A binder for this site on BioC, a biotin synthesis protein from Enterobacterales, faced a mixed chemical problem. The surface was built largely of β-strands, with aromatic and aliphatic side chains lying among polar and charged ones. Covering the greasy groups could release ordered water, but any polar group buried along the way would need a new partner.

The target sequence was: MTALDLSLPMLQQARDRKAAHHYLLADIEAIPHDAGIFDLAWSNLAVQWCGDLRDALSELYRVVRPGGVVAFTTLCQGSLPELRQAWQAVDNRAHANSFLPEEAIDHALRGWRAYRHTQAMTLWFEDALSAMRSLKGIGATHLHEGRESDVLTRARLRKIQLAWPQRQGKYPLTYHLFMGVIERD

The starting design, a helical minibinder of 90 residues, was: DDEDEDEEDEEDYEEFIEYIEEIIKKIQESKDLEEQKELLQLLMKFLSDNLFHFTKNSKKSRKPFIKYLFKFLKLSFQYQKFKSQVEEEQ

Predicted complex (target, then binder):
Amino acid sequence: MTALDLSLPMLQQARDRKAAHHYLLADIEAIPHDAGIFDLAWSNLAVQWCGDLRDALSELYRVVRPGGVVAFTTLCQGSLPELRQAWQAVDNRAHANSFLPEEAIDHALRGWRAYRHTQAMTLWFEDALSAMRSLKGIGATHLHEGRESDVLTRARLRKIQLAWPQRQGKYPLTYHLFMGVIERD
Amino acid sequence: DDEDEDEEDEEDYEEFIEYIEEIIKKIQESKDLEEQKELLQLLMKFLSDNLFHFTKNSKKSRKPFIKYLFKFLKLSFQYQKFKSQVEEEQ
């Protein structure tokens, strides 16, 4: 087999009716494939949901044959500061997941031949609502799985928009993207 | 024999890089969500199919190939953000 794609949106779409986040973690941490059958294992923004990053990466490593690669992305500490700031003005709840520091991700790569690149990326939105809605597609936050205080009231939305760090009328979201490639020995 | 093999590998390598760069440019210029998706799938398949071309018999470092994996990861992230924006405007 040439490639394995374990993107979080694909996994969540297949399991929406069961809605068990531990099932998603078990799929990545216990991939139902023999060792050494893929040339490339591909994981985009999915490994941050695993209980142990090293264990998740080890499973990807295991299913890739010698000479193949594991390629992954995750968000690291410093991501989504605008979201955190805006919601602190409304309530003091955590509205963004705790992201691993880069040093913890580097530690999870220990002993492997790995390449890494971290990049800050800012995306610009016309309003706070569109910025928050964009986060559903990458699983970067648990904006309160159906019971969160992200309520639809116009008063709360106005407070969020006023507190959002704005530049020239636009609403930024800043991501610190960690990109990793691991060579399978 | 190895010298002839090295020359063929170098020509193949240059064509490989030119093709990758062309796909990347098309992704960056595209404003069509479906076109970007198809081009990303093409790029992923091409990188995967040619991964071992540079590992089994190549005397060259894989570091330039790793660069294009990083570019693919970045483009995939940007596509997901673009897709989210289009879908929220619907």

Structures and outcomes alike were computed, and none was confirmed by experiment.

At the start, the binder's third helix lay across the strands, reaching from target Glu183 to Arg133, while its second helix met target Asp39, Trp42 and Val69. Each mutant was made from the running best and compared with it.

## T55F

The first mutant, T55F in helix 2, was predicted to bind about as well as the start. Threonine had only grazed target Gly67, whereas phenylalanine reached Val69 and Glu183. The added contact brought no clear benefit, and the change was not kept.

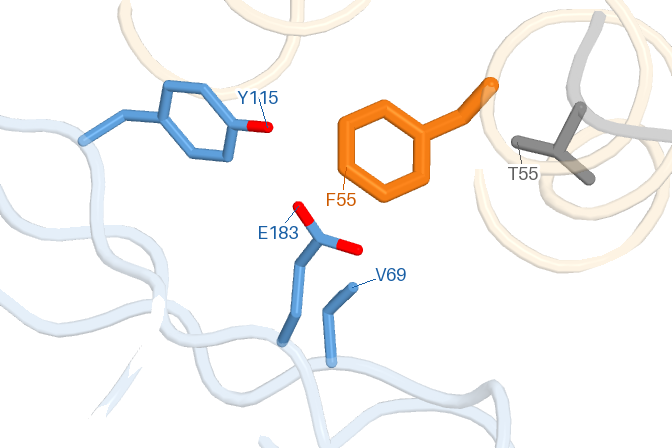
T55F, with the old binder laid onto the new pose, shows the old side chain in gray, the new in orange, and target Val69, Tyr115 and Glu183 in blue. Here and below, any dashes link polar atoms that lie close in one sampled model; a bond that most other predictions lack is treated as absent in the text.

## I20V and S48L

Pairing I20V in helix 1 with S48L in helix 2 made predicted binding worse. Position 20 stayed off the interface. Ser48 had brushed target Ala3 and Leu40, and leucine settled against the latter, but binder Leu51 lost target Asp39. Neither change could be blamed alone, and both were dropped.

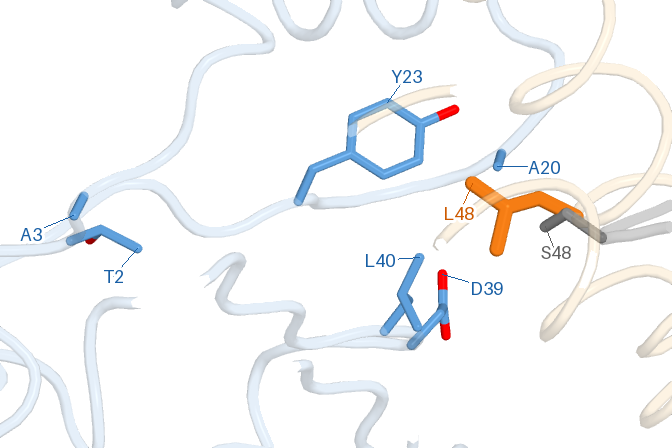
S48L is shown with target Thr2, Ala3, Ala20, Tyr23, Asp39 and Leu40.

## F72S

F72S, in helix 3, left predicted binding essentially unchanged. Serine still touched target Trp42, as the ring had, while binder Ser76 gained a hydrogen bond to target Asn44 and binder Gln80 met target Pro9. These gains may have offset the lost ring. The start remained the running best.

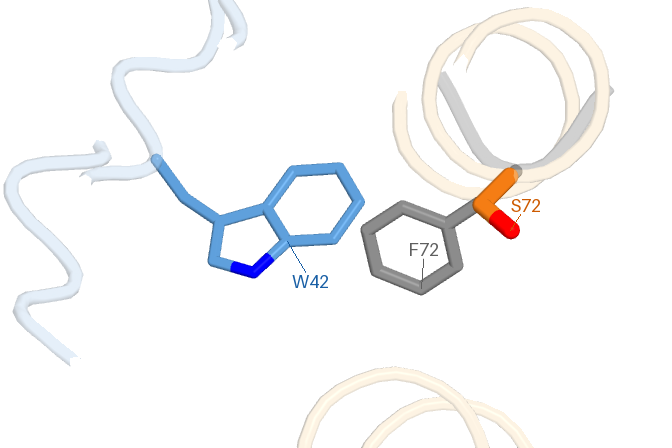
F72S is shown beside target Trp42.

## K74Y

With K74Y in helix 3, the design was predicted to bind better. Lysine had lain against target Gln119 and Met121; tyrosine kept both and added Met179. Flexible, sulfur-bearing methionines fit well against aromatic faces, which plausibly explained the gain. The binder also moved, forming a hydrogen bond from its Gln80 to target Asn44 and giving up contacts with target Thr73 and Leu45. This mutant became the running best.

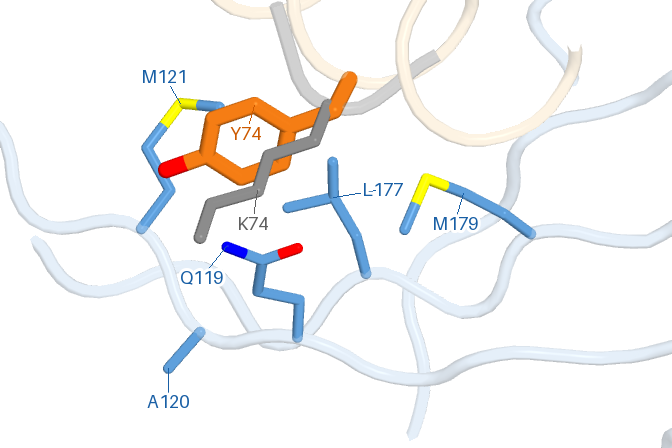
K74Y is shown among target Gln119, Ala120, Met121, Leu177 and Met179.

## F72E

The helix 3 change F72E was predicted to bind far worse and was discarded. Phenylalanine had rested on target Trp42, but the mutant could not be placed reliably, so its contacts were unknown. Since serine had been tolerated here, the likelier cost was putting a water-loving negative charge beside the tryptophan, rather than losing the ring.

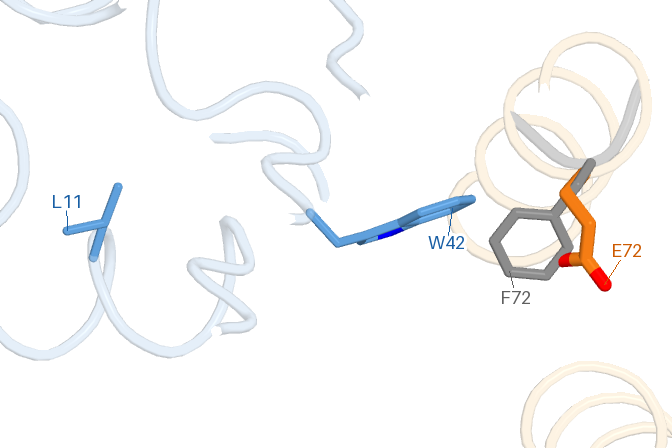
F72E is shown with target Leu11 and Trp42.

## Q41E

Predicted binding held steady with Q41E in helix 2. Glutamine had only skimmed target Pro9, and glutamate made no lasting contact, suggesting a peripheral position where a charge could stay hydrated. Binder Arg62 gained a hydrogen bond to the backbone of target Gly67, but the running best stood.

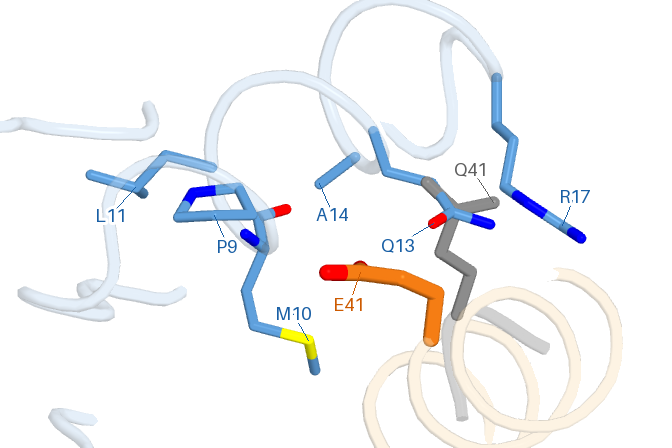
Q41E is shown near target Pro9, Met10, Gln13 and Arg17.

## Y74R

Y74R, in helix 3, was predicted to bind worse. Of tyrosine's target partners, Gln119, Met121 and Met179, arginine retained only Met121. The binder shifted and recovered target Thr73 and Leu45, evidently without making up the difference. With lysine and arginine both trailing tyrosine, this methionine-rich patch seemed to prefer a ring to a flexible cation. Tyr74 stayed.

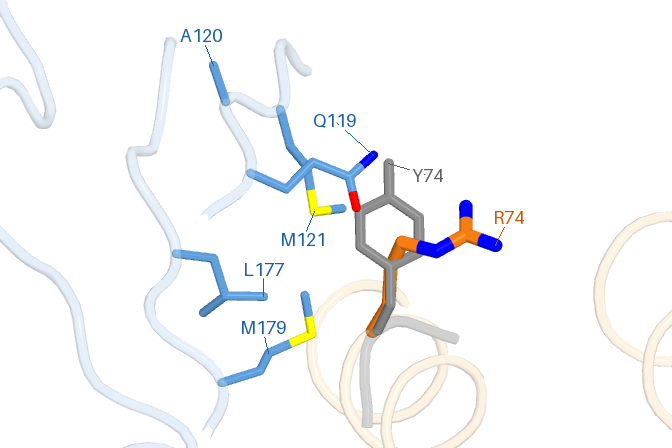
Y74R is shown among target Gln119, Met121, Leu177 and Met179.

## I66M

The I66M mutant, also in helix 3, was predicted to bind much like the running best. Methionine preserved isoleucine's contacts with target Tyr115 and Val181 and extended to Glu183, while the binder moved and its Gln80 lost the bond to target Asn44. Either hydrophobic shape apparently served, and isoleucine was retained.

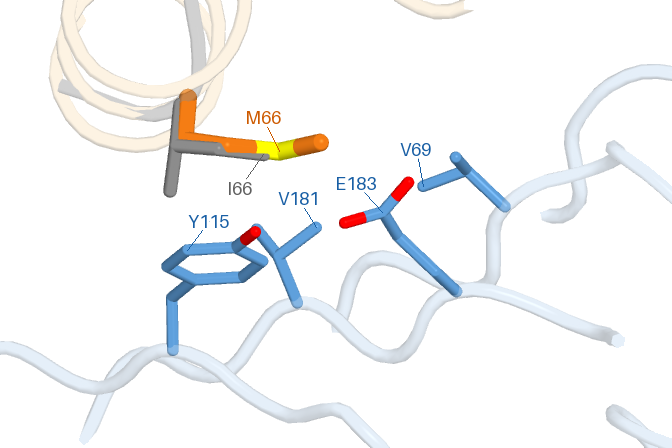
I66M is shown with target Val69, Tyr115, Val181 and Glu183.

## L40N

L40N, in the binder's helix 2, made no real difference to predicted binding. Neither leucine nor asparagine engaged the target consistently, which probably explained the indifference to polarity. The hydrogen bond from binder Gln80 to target Asn44 again vanished without evident cost. The change was not adopted.

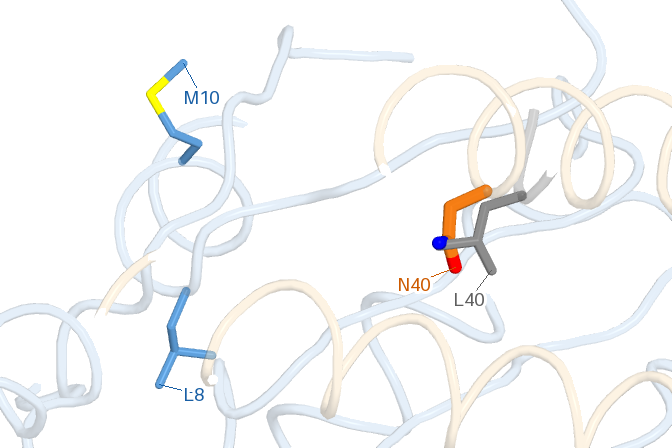
L40N is shown with target Leu8 and Met10.

## S48Q and L51M

Together, S48Q and L51M in helix 2 were predicted to bind no better and no worse. In the running best, Ser48 touched target Tyr23; glutamine instead met Ala3 and Leu40 and hydrogen-bonded to Trp42. Methionine kept Leu51's target partners, Asp39 and Val69, and added Met1. As the binder resettled, it gained contacts elsewhere but lost those with target Phe72 and Asn44, perhaps an even trade. Neither change was kept.

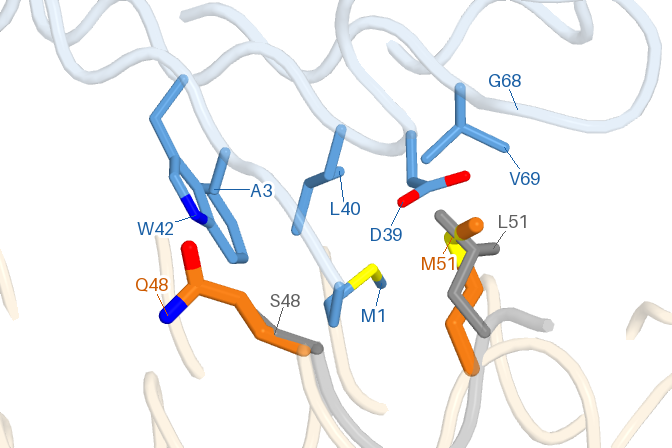
S48Q and L51M are shown with target Met1, Ala3, Asp39, Leu40, Trp42 and Val69.

## L40V and Y74F

Combining L40V in helix 2 with Y74F in helix 3 gave a mutant predicted to bind far worse. Binder position 40 remained out of contact, and phenylalanine met the same target residues as tyrosine. Elsewhere, binder Phe52 gained target Met1, binder Leu73 gained target Thr73, and binder Leu51 lost target Asp39. These modest differences did not explain so large a fall, and the pair was set aside.

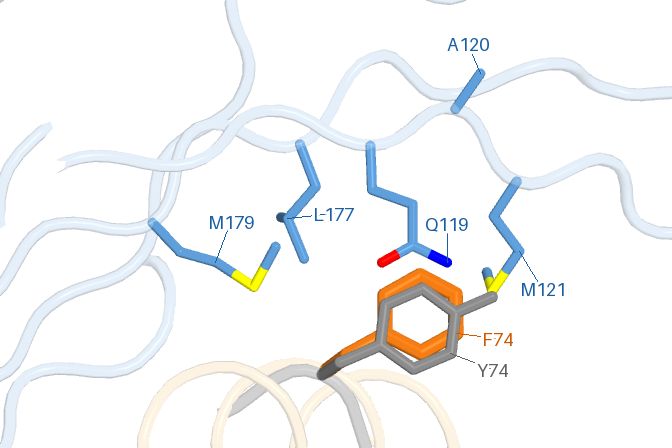
Y74F is shown among target Gln119, Met121, Leu177 and Met179.

## F72Y

For F72Y in helix 3, predicted binding was about level. Tyrosine leaned on target Trp42 as phenylalanine had, so the site seemed to accept a neutral hydroxyl. A shift of the binder exchanged contacts with target Asp39 and Asn44 for others with Gly67, Thr73 and Leu45. Phe72 remained.

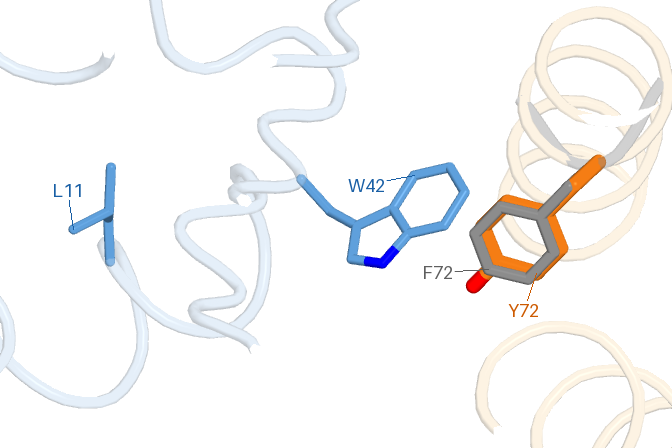
F72Y is shown beside target Leu11 and Trp42.

## L51W

L51W in helix 2 was predicted to bind about equally well. Leucine had touched target Asp39 and Val69; tryptophan covered Leu40 and Val69 and hydrogen-bonded to the backbone of Gly67. This region apparently had room for a large ring without rewarding it, and the running best was unchanged.

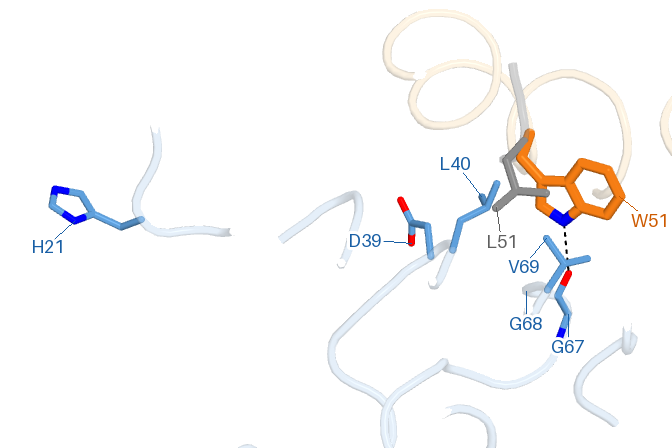
L51W is shown with target Asp39, Leu40, Gly67, Gly68 and Val69.

## Y68F and Y74F

The mutant carrying Y68F and Y74F, both in helix 3, was predicted to bind better. Position 68 had no persistent target partner before or after, and Phe74 kept target Gln119, Met121 and Met179. Binder Leu47, Leu73 and Lys81 gained target Leu40, Thr73 and Met121, respectively, while binder Leu51 lost target Val69.

Removing the hydroxyls may have let the helices seat more snugly. Yet Y74F had also appeared in a far worse pair, so neither change could take the credit alone. Both went forward in the new running best.

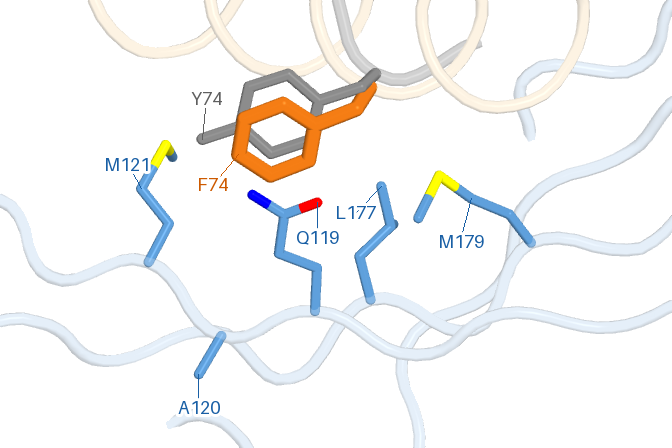
Y74F is shown with target Gln119, Ala120, Met121, Leu177 and Met179.

## Q80D

Q80D in helix 3 left predicted binding about where it was. Gln80 no longer held a regular contact in the running best, and aspartate restored a hydrogen bond to target Asn44, while binder Lys81 lost target Leu123. Such a bond may do little more than replace bonds to water. Glutamine was kept.

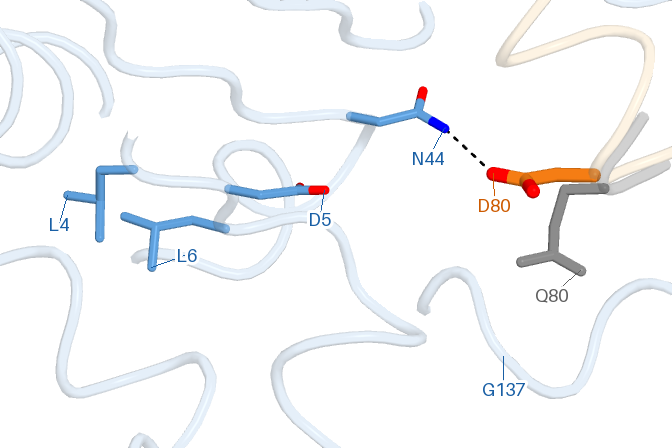
Q80D is shown with target Leu4, Asp5, Leu6, Asn44 and Gly137.

## T55F and Q78L

With T55F in helix 2 and Q78L in helix 3, the design was predicted to bind far worse. Position 55 left target Gly67 for Met1 and Asp39, while leucine at 78 kept glutamine's contact with target Met121. The binder moved and made some new contacts, but its Met44, Leu47 and Leu51 lost target Trp42, Leu40 and Asp39, respectively.

Unseating helix 2 was a plausible cause. T55F alone had been neutral in the starting design, however, so the fault could not be assigned to one change. Both were rejected.

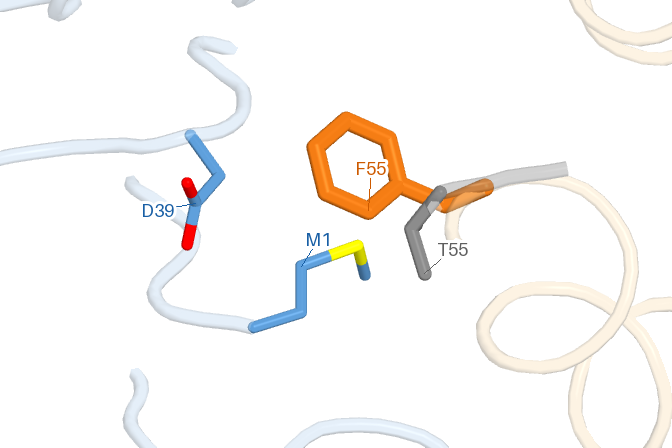
T55F is shown near target Met1 and Asp39, with the old binder laid onto the new pose.

## The overall best and what the target favored

The overall best was the Y68F and Y74F mutant, which differed from the start by Y68F and K74F. It was predicted to bind far better than the start, with a confidently modelled interface.

Its sequence was: DDEDEDEEDEEDYEEFIEYIEEIIKKIQESKDLEEQKELLQLLMKFLSDNLFHFTKNSKKSRKPFIKFLFKFLFLSFQYQKFKSQVEEEQ

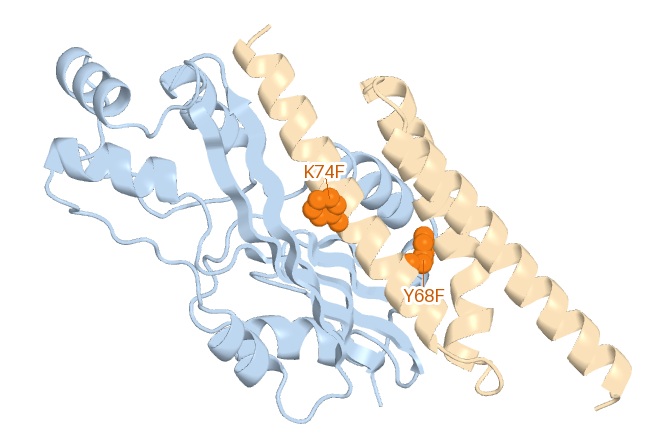
The whole final complex is shown with the target in pale blue, the binder in pale orange, and the side chains that differ from the start as orange spheres.

The predictions favored a hydrophobic face on helix 3 laid across the target's strands. Binder Phe70 covered target Tyr115 to His117 and Met179 to Val181, binder Leu73 sat among target Trp42, Ala71 and Met179, and binder Phe77 met target Met121, Tyr175 and Leu177. These positions were never varied, so their importance was inferred from contacts. Position 74 gave more direct evidence, favoring an aromatic ring beside target Met121 and Met179, with phenylalanine doing best in the company of binder Phe68.

Around that core, binder Met44, Leu47 and Leu51 supplied nonpolar support against target Trp42 and Leu40. Polar side chains held the ends: binder Arg62 formed a salt bridge with target Glu183, and binder Gln85 and Glu89 hydrogen-bonded to the target backbone at Trp124 and Glu126. Binder positions 51 and 66 accepted other hydrophobic residues, and 72 accepted neutral ones both small and large.

The predictions disfavored a positive charge at 74, a negative charge at 72, and the paired changes that pulled helix 2 from its contacts. Extra bulk or hydrogen bonds at the rim did not, by themselves, improve predicted binding.